# Designing a minibinder for a SnoaL-like domain

The surface in question belongs to a SnoaL-like domain-containing protein from Cystobacterineae. It spans helices near the start of the chain, the loop that follows them and a little neighbouring strand, and the binder that covers it is a 79-residue helical miniprotein.

The target's sequence is: MAKQPVEIVESMLMEIGGRLLFEDDDLSGTLADTNGSPFEFDEGEVERADWDGRGRIAFRARINFVGDTPAEQGENGEKVEATATGSLVHVDGKWTIESATTTSTHVVR

The binder starts as: SVRERFEDILDEAYKSKPFKNVSEEELFELFKLAIEAAEGKVEFKEVANKLGPERKKLFIKLSNFLEYVAFLRALEANQ

A model of the two together, with the target as the first chain:
Amino acid sequence: MAKQPVEIVESMLMEIGGRLLFEDDDLSGTLADTNGSPFEFDEGEVERADWDGRGRIAFRARINFVGDTPAEQGENGEKVEATATGSLVHVDGKWTIESATTTSTHVVR
Amino acid sequence: SVRERFEDILDEAYKSKPFKNVSEEELFELFKLAIEAAEGKVEFKEVANKLGPERKKLFIKLSNFLEYVAFLRALEANQ
Repeated sequence: MAKQPVEIVESMLMEIGGRLLFEDDDLSGTLADTNGSPFEFDEGEVERADWDGRGRIAFRARINFVGDTPAEQGENGEKVEATATGSLVHVDGKWTIESATTTSTHVVR
Repeated sequence: SVRERFEDILDEAYKSKPFKNVSEEELFELFKLAIEAAEGKVEFKEVANKLGPERKKLFIKLSNFLEYVAFLRALEANQ
């Protein structure tokens, strides 16, 4: 049975998030404002996955990132939430990221 | 050595947009700081906040890139 487009994007959310952490200017700006440690993928949710009937899926997803900074007394680590959009392409039997950017980012309190 | 570790990731770094126009010398200086921070020799936030706004962004991007590369290599090693 073929996977649904949303399942394909879900399986790649960690890779999408990792790519955004070093390539996306808006996300990098938000991370710099937190005075943060390195951040990593925490979790995400696919909001849209549109297959073009060939080899491309356009997606939108919510992705949460968490920093490594030790929590101060009674506080959780720093958390940033982003909405990501982009596309996946199917190449040589494998889905890969064609593009990924953020459309919004914010620190989660 | 630190230089050898840097050269190991250099080609991959220059494939990425944020590093394409950064001189190798600048990238190496930031790489050394990122390694020291990852090894606990300095606090990441203290280093980042001393660099000024543009270098801070680049330093954070490089640090995240290095963790991403390490993650991908760990996946490959477990195949």

All structures and outcomes here are computed predictions, and none has been confirmed by experiment. Each candidate makes one or two edits to the baseline, the best binder so far. The first baseline is the starting design, which has no reliably predicted position on the target.

## The binder's fourth helix and loop

What happens to predicted binding with serine in place of Lys56? It gets weaker. The edit trades a long, positive side chain on the binder's fourth helix for a short, neutral one. Neither version can be placed reliably on the target, so contacts cannot explain the drop. Lys56 stays.

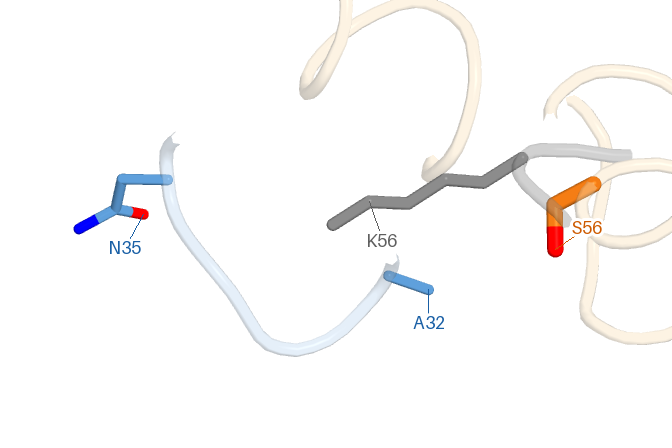
Serine (orange) in place of the binder's Lys56 (gray), with the target's Ala32 and Asn35 (blue). These views use one predicted model apiece and draw its polar contacts as dashes; the text goes by what most predictions agree on, which may be fewer bonds.

Is arginine in place of Glu67 an upgrade over the baseline? Yes, it is a predicted upgrade, and it is carried forward. The binder now takes a definite position, with Arg67, on the fourth helix, resting on the target's Pro38 and forming salt bridges to its Glu40 and Asp68. Reversing the charge plausibly helps because those acidic residues would repel a glutamate.

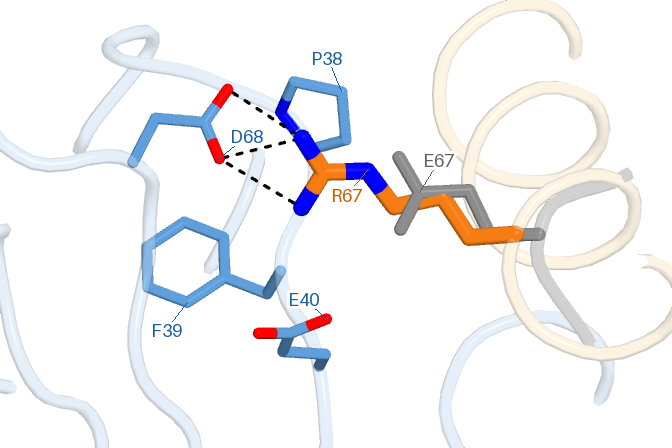
Arginine in place of Glu67, with the target's Pro38, Phe39, Glu40 and Asp68.

Is binding preserved with glutamine in place of Phe19? No, predicted binding is reduced, and Phe19 stays. This binder loop residue only grazes the target's Phe22, yet with polar glutamine the binder's placement becomes uncertain. So light a contact hardly explains that; the ring may also support the binder's own shape.

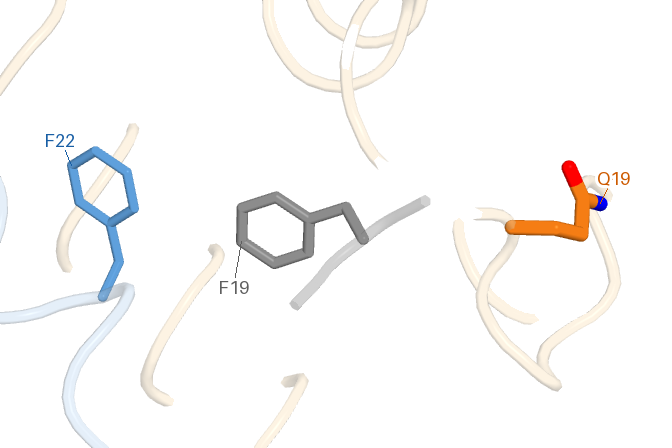
Glutamine in place of Phe19, overlaid on the baseline's pose, with the target's Phe22.

## Across the target's loop and helices

In brief, what do isoleucine in place of Phe44 and proline in place of Tyr68 do to binding? They are predicted to impair it severely. In the baseline, Phe44 on the third helix lies against the target's Ser37 and Pro38, while Tyr68 on the fourth covers the target's Glu15, Gly18 and Phe22. The candidate has no dependable placement and is dropped. Proline tends to break helices, but losing either ring could also be responsible.

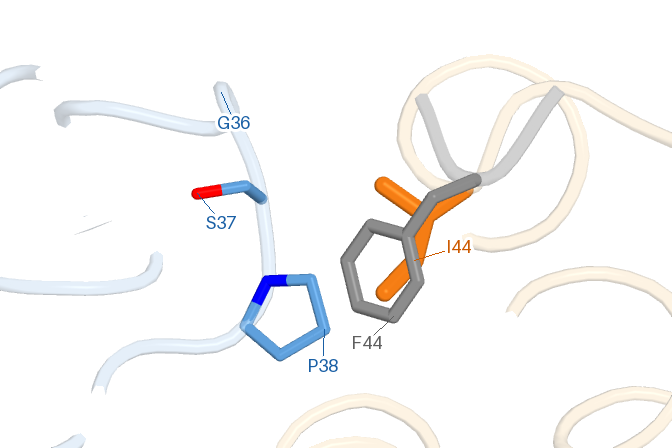
Isoleucine in place of Phe44, overlaid on the baseline's pose, with the target's Gly36, Ser37 and Pro38.

What happens if we go with arginine in place of Lys45? Predicted binding is roughly unchanged, so lysine stays. From the third helix, lysine just brushes the target's Asn35, whereas arginine settles against the target's Asn35 and Pro70. Meanwhile the binder's Ser63 loses touch with the target's Pro38, and the gain and loss may cancel.

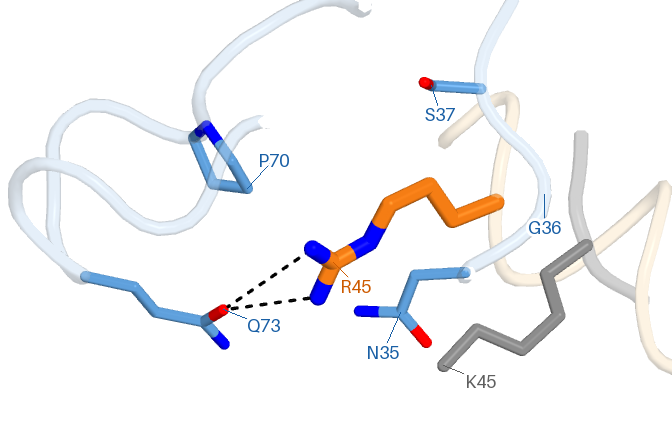
Arginine in place of Lys45, with the target's Asn35, Gly36, Ser37, Pro70 and Gln73.

Are tyrosine in place of Ser63 and lysine in place of Asn64 an upgrade? No, they are a large predicted downgrade, and neither is kept. On the baseline's fourth helix, Ser63 touches the target's Pro38, and Asn64 hydrogen-bonds to the target's backbone at Leu21 and Phe39. The candidate no longer docks in a trustworthy way. Crowding at 63 or lost hydrogen bonds at 64 could each account for it.

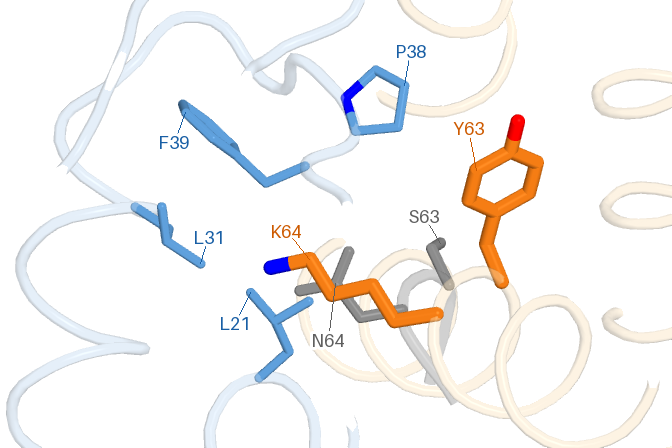
Tyrosine in place of Ser63 and lysine in place of Asn64, with the target's Leu21, Leu31, Pro38 and Phe39.

Is binding preserved with leucine in place of Lys61? No, it is predicted to fall, so Lys61 remains. This fourth-helix lysine lies along the target's Phe22 and Ser28 and forms a salt bridge with its Asp25. Leucine keeps only the Ser28 contact, while other binder contacts come and go. The position seems to need reach and a positive tip, which leucine lacks.

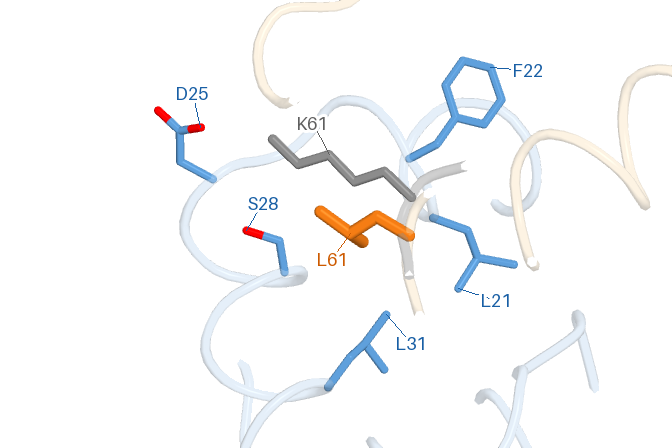
Leucine in place of Lys61, with the target's Leu21, Phe22, Asp25, Ser28 and Leu31.

In short, how do methionine in place of Ile60 and tyrosine in place of Asn64 affect binding? They greatly improve it in the prediction, and both enter the baseline. Where isoleucine touches only the target's Ala32, flexible methionine also reaches its Leu31 and Gly36. Tyrosine keeps asparagine's hydrogen bond to the target's Phe39 backbone, gives up the one to Leu21, and nestles among the target's Leu21, Phe22, Leu31 and Phe39. Elsewhere, the binder's Asn49 gains a hydrogen bond to the target's Asn35 backbone. Fuller burial of a hydrophobic patch is the likely reason, though neither edit can be credited alone.

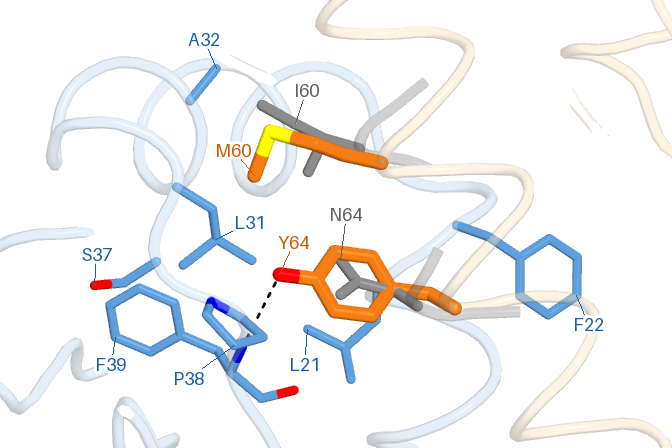
Methionine in place of Ile60 and tyrosine in place of Asn64, with the target's Leu21, Phe22, Leu31, Ala32, Ser37, Pro38 and Phe39.

## Along the target's Asn35 to Phe39

What happens with asparagine in place of Lys45 and tyrosine in place of Ala48? Predicted binding weakens, and the baseline stands. Lysine lies against the target's Gly36 and Ser37, but the shorter asparagine makes no lasting contact. Tyrosine meets that glycine more fully than alanine does, yet the binder's Phe44 loses part of its hold on the loop and Asn49 loses its hydrogen bond. Together the edits appear to unsettle the third helix's fit.

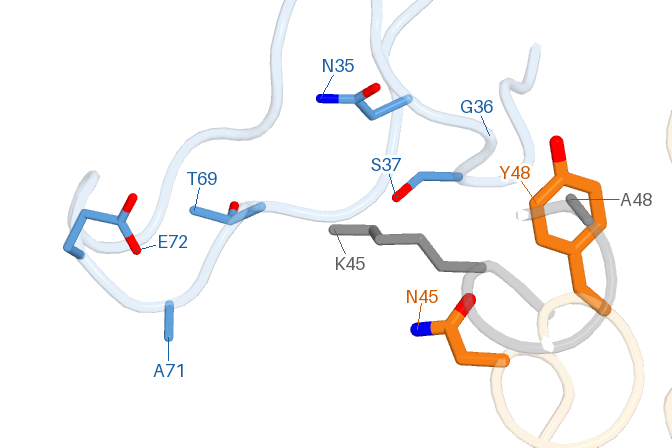
Asparagine in place of Lys45 and tyrosine in place of Ala48, with the target's Asn35, Gly36, Ser37, Thr69, Ala71 and Glu72.

Is glutamate in place of Arg67 an upgrade? No, it is a sideways move for predicted binding, so arginine stays. In this baseline Arg67 hydrogen-bonds to the target's Phe39 backbone and no longer shows its earlier salt bridges; glutamate finds no consistent partner. The charge that helps the starting design seems dispensable once Met60 and Tyr64 are present.

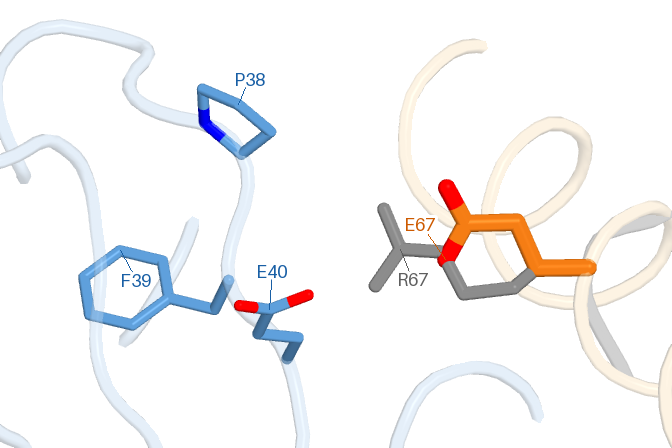
Glutamate in place of Arg67, with the target's Pro38, Phe39 and Glu40.

Is binding preserved with arginine in place of Lys45 and tryptophan in place of Leu72? No, it is predicted to fall sharply, and both are discarded. Arginine trades contact with the target's Ser37 for packing and a backbone hydrogen bond at its Asn35. Tryptophan, like leucine, touches the target's Glu15 from the fourth helix, but the binder's Phe71 loses its own contact there. Arg45 alone is neutral on an earlier baseline, which casts suspicion on bulk at 72 without proving the case.

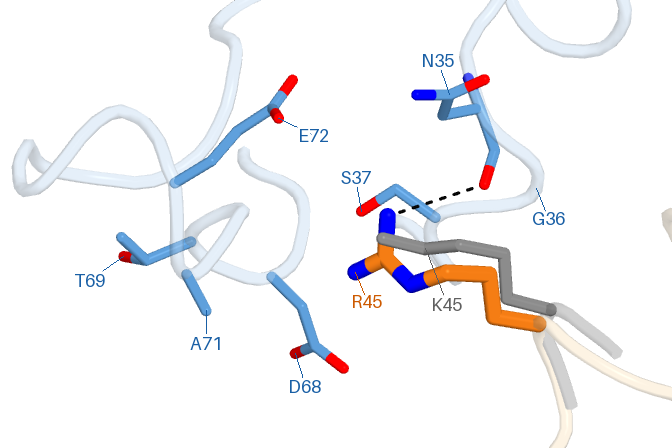
Arginine in place of Lys45, with the target's Asn35, Gly36, Ser37, Asp68, Thr69, Ala71 and Glu72.

## Around the target's Phe22 and Ala32

Briefly, what does tyrosine in place of Ser16 do for binding? It improves predicted binding and joins the baseline. From the binder's loop, serine scarcely reaches the target's Phe22 and Glu23. Tyrosine lies against both and against the target's Arg19, while the binder's Lys57 picks up the target's Ala32. The larger ring probably fills a gap, with a hydroxyl that suits the charged surroundings.

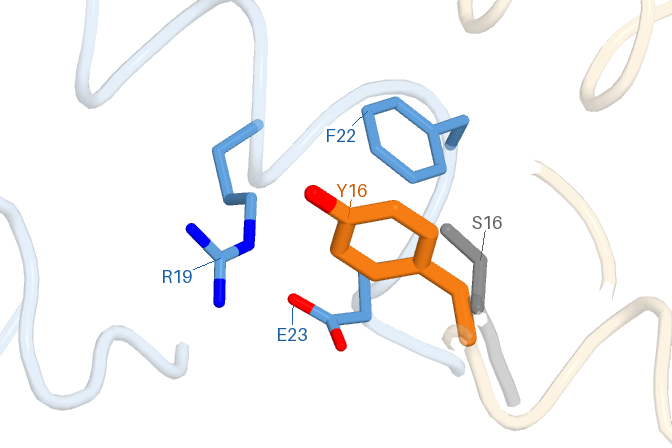
Tyrosine in place of Ser16, with the target's Arg19, Phe22 and Glu23.

What happens if we go with leucine in place of Lys56? Very little; predicted binding is about the same, and lysine is retained. It touches the target's Ala32 and hydrogen-bonds to the target's backbone at Ala32 and Thr34, whereas leucine makes no persistent contact. The binder's Met60 gains the target's Pro38, but other contacts vanish, so the contacts do not readily explain the tie.

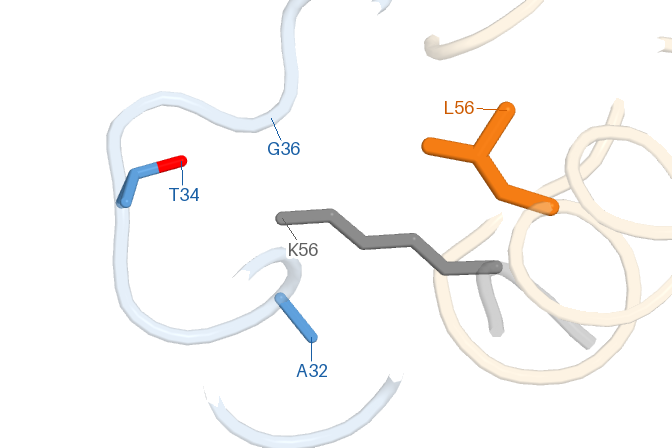
Leucine in place of Lys56, with the target's Ala32, Thr34 and Gly36.

Are arginine in place of Lys61 and lysine in place of Arg67 an upgrade? Yes, predicted binding improves, and both are carried forward. Arg61 keeps lysine's packing and its salt bridge to the target's Asp25, adding hydrogen bonds to the target's Ser28 and to its backbone at Phe22 and Glu23. Lys67 gives up the bond to the target's Phe39 and finds no regular partner. Arginine's broad, hydrogen-donating tip at 61 is a plausible cause, although that edit is not tested alone.

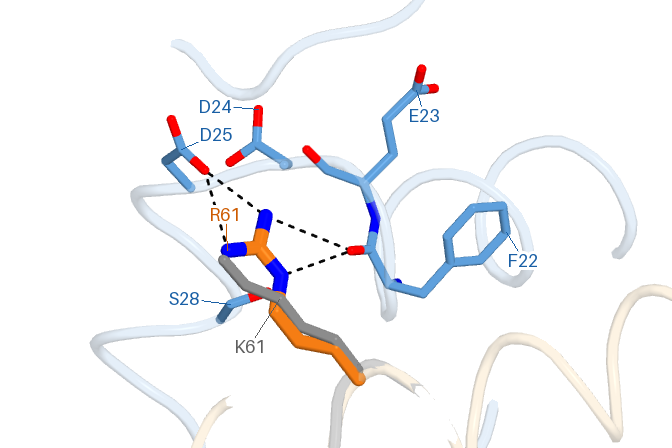
Arginine in place of Lys61, with the target's Phe22, Glu23, Asp24, Asp25 and Ser28.

## The flanks of the interface

Is binding preserved with leucine in place of Phe44 and tyrosine in place of Leu72? No, predicted binding is greatly reduced, and the baseline holds. Phe44 spans the target's Gly36, Ser37 and Pro38, while leucine reaches only the proline. The binder's Lys45 and Asn49 also lose their hold on the target's Asn35, despite gains elsewhere. Tyr72 meets the target's Glu15, as leucine does. Poorer loop coverage, extra bulk at 72, or both may be responsible.

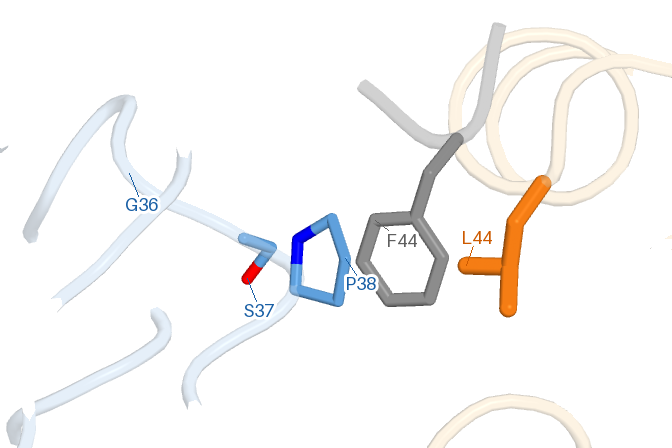
Leucine in place of Phe44, with the target's Gly36, Ser37 and Pro38.

How do tryptophan in place of Phe44 and tyrosine in place of Ala48 affect binding? They are predicted to impair it, and neither is kept. Tryptophan covers the same target residues as phenylalanine, and tyrosine presses on the target's Gly36, which alanine only skims. However, the binder's Asn49 and Lys56 lose hydrogen bonds to the target's backbone at Asn35 and Ala32. The added bulk may prop the surfaces apart.

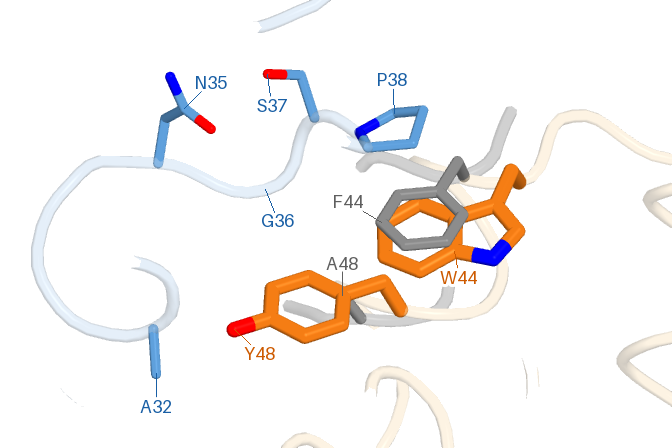
Tryptophan in place of Phe44 and tyrosine in place of Ala48, with the target's Ala32, Asn35, Gly36, Ser37 and Pro38.

What happens with phenylalanine in place of Tyr68? Predicted binding is roughly unchanged, so tyrosine stays. Both rings cover the target's Gly18, Arg19 and Phe22. Phenylalanine adds the target's Glu15, while the binder's Tyr16 slips off the target's Arg19. The hydroxyl at 68 therefore seems to contribute little.

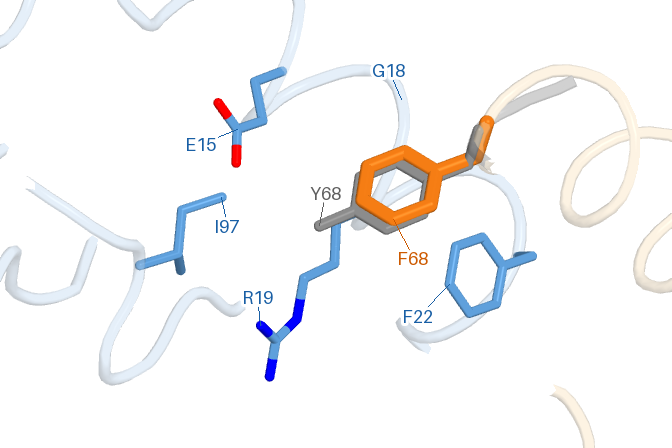
Phenylalanine in place of Tyr68, with the target's Glu15, Gly18, Arg19, Phe22 and Ile97.

## The whole interface

The best design carries Tyr16, Met60, Arg61, Tyr64 and Lys67 as its changes from the start. It is predicted to bind far better than the starting design, with a confidently modelled interface.

Its sequence is: SVRERFEDILDEAYKYKPFKNVSEEELFELFKLAIEAAEGKVEFKEVANKLGPERKKLFMRLSYFLKYVAFLRALEANQ

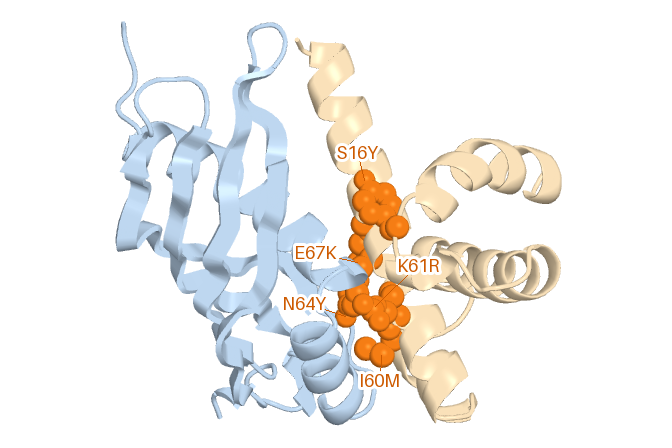
The final complex, with the target pale blue, the binder pale orange and side chains that differ from the start as orange spheres.

The predictions favor a binder whose fourth helix covers the target's hydrophobic patch of Leu21, Phe22, Leu31, Ala32 and Phe39, using flexible methionine at 60 together with tyrosine at 64. They also favor surrounding the target's Phe22 with aromatic rings: binder Tyr16, Phe19 and either tyrosine or phenylalanine at 68, alongside the untested Phe65. Binder position 61 does best with a long, positive side chain that reaches the target's Asp25, whereas the charge at 67 appears to matter little once the patch is covered.

Against the target's loop, the predictions favor keeping the binder's Phe44, a long, positive residue at 45, small Ala48 and the hydrogen bond from Asn49. They argue against glutamine at 19, leucine at 61 and, in the starting design, serine at 56. Proline at 68, tyrosine at 63 with lysine at 64, aliphatic residues at 44 and large rings at 48 or 72 also look best avoided, though that evidence comes only from paired edits.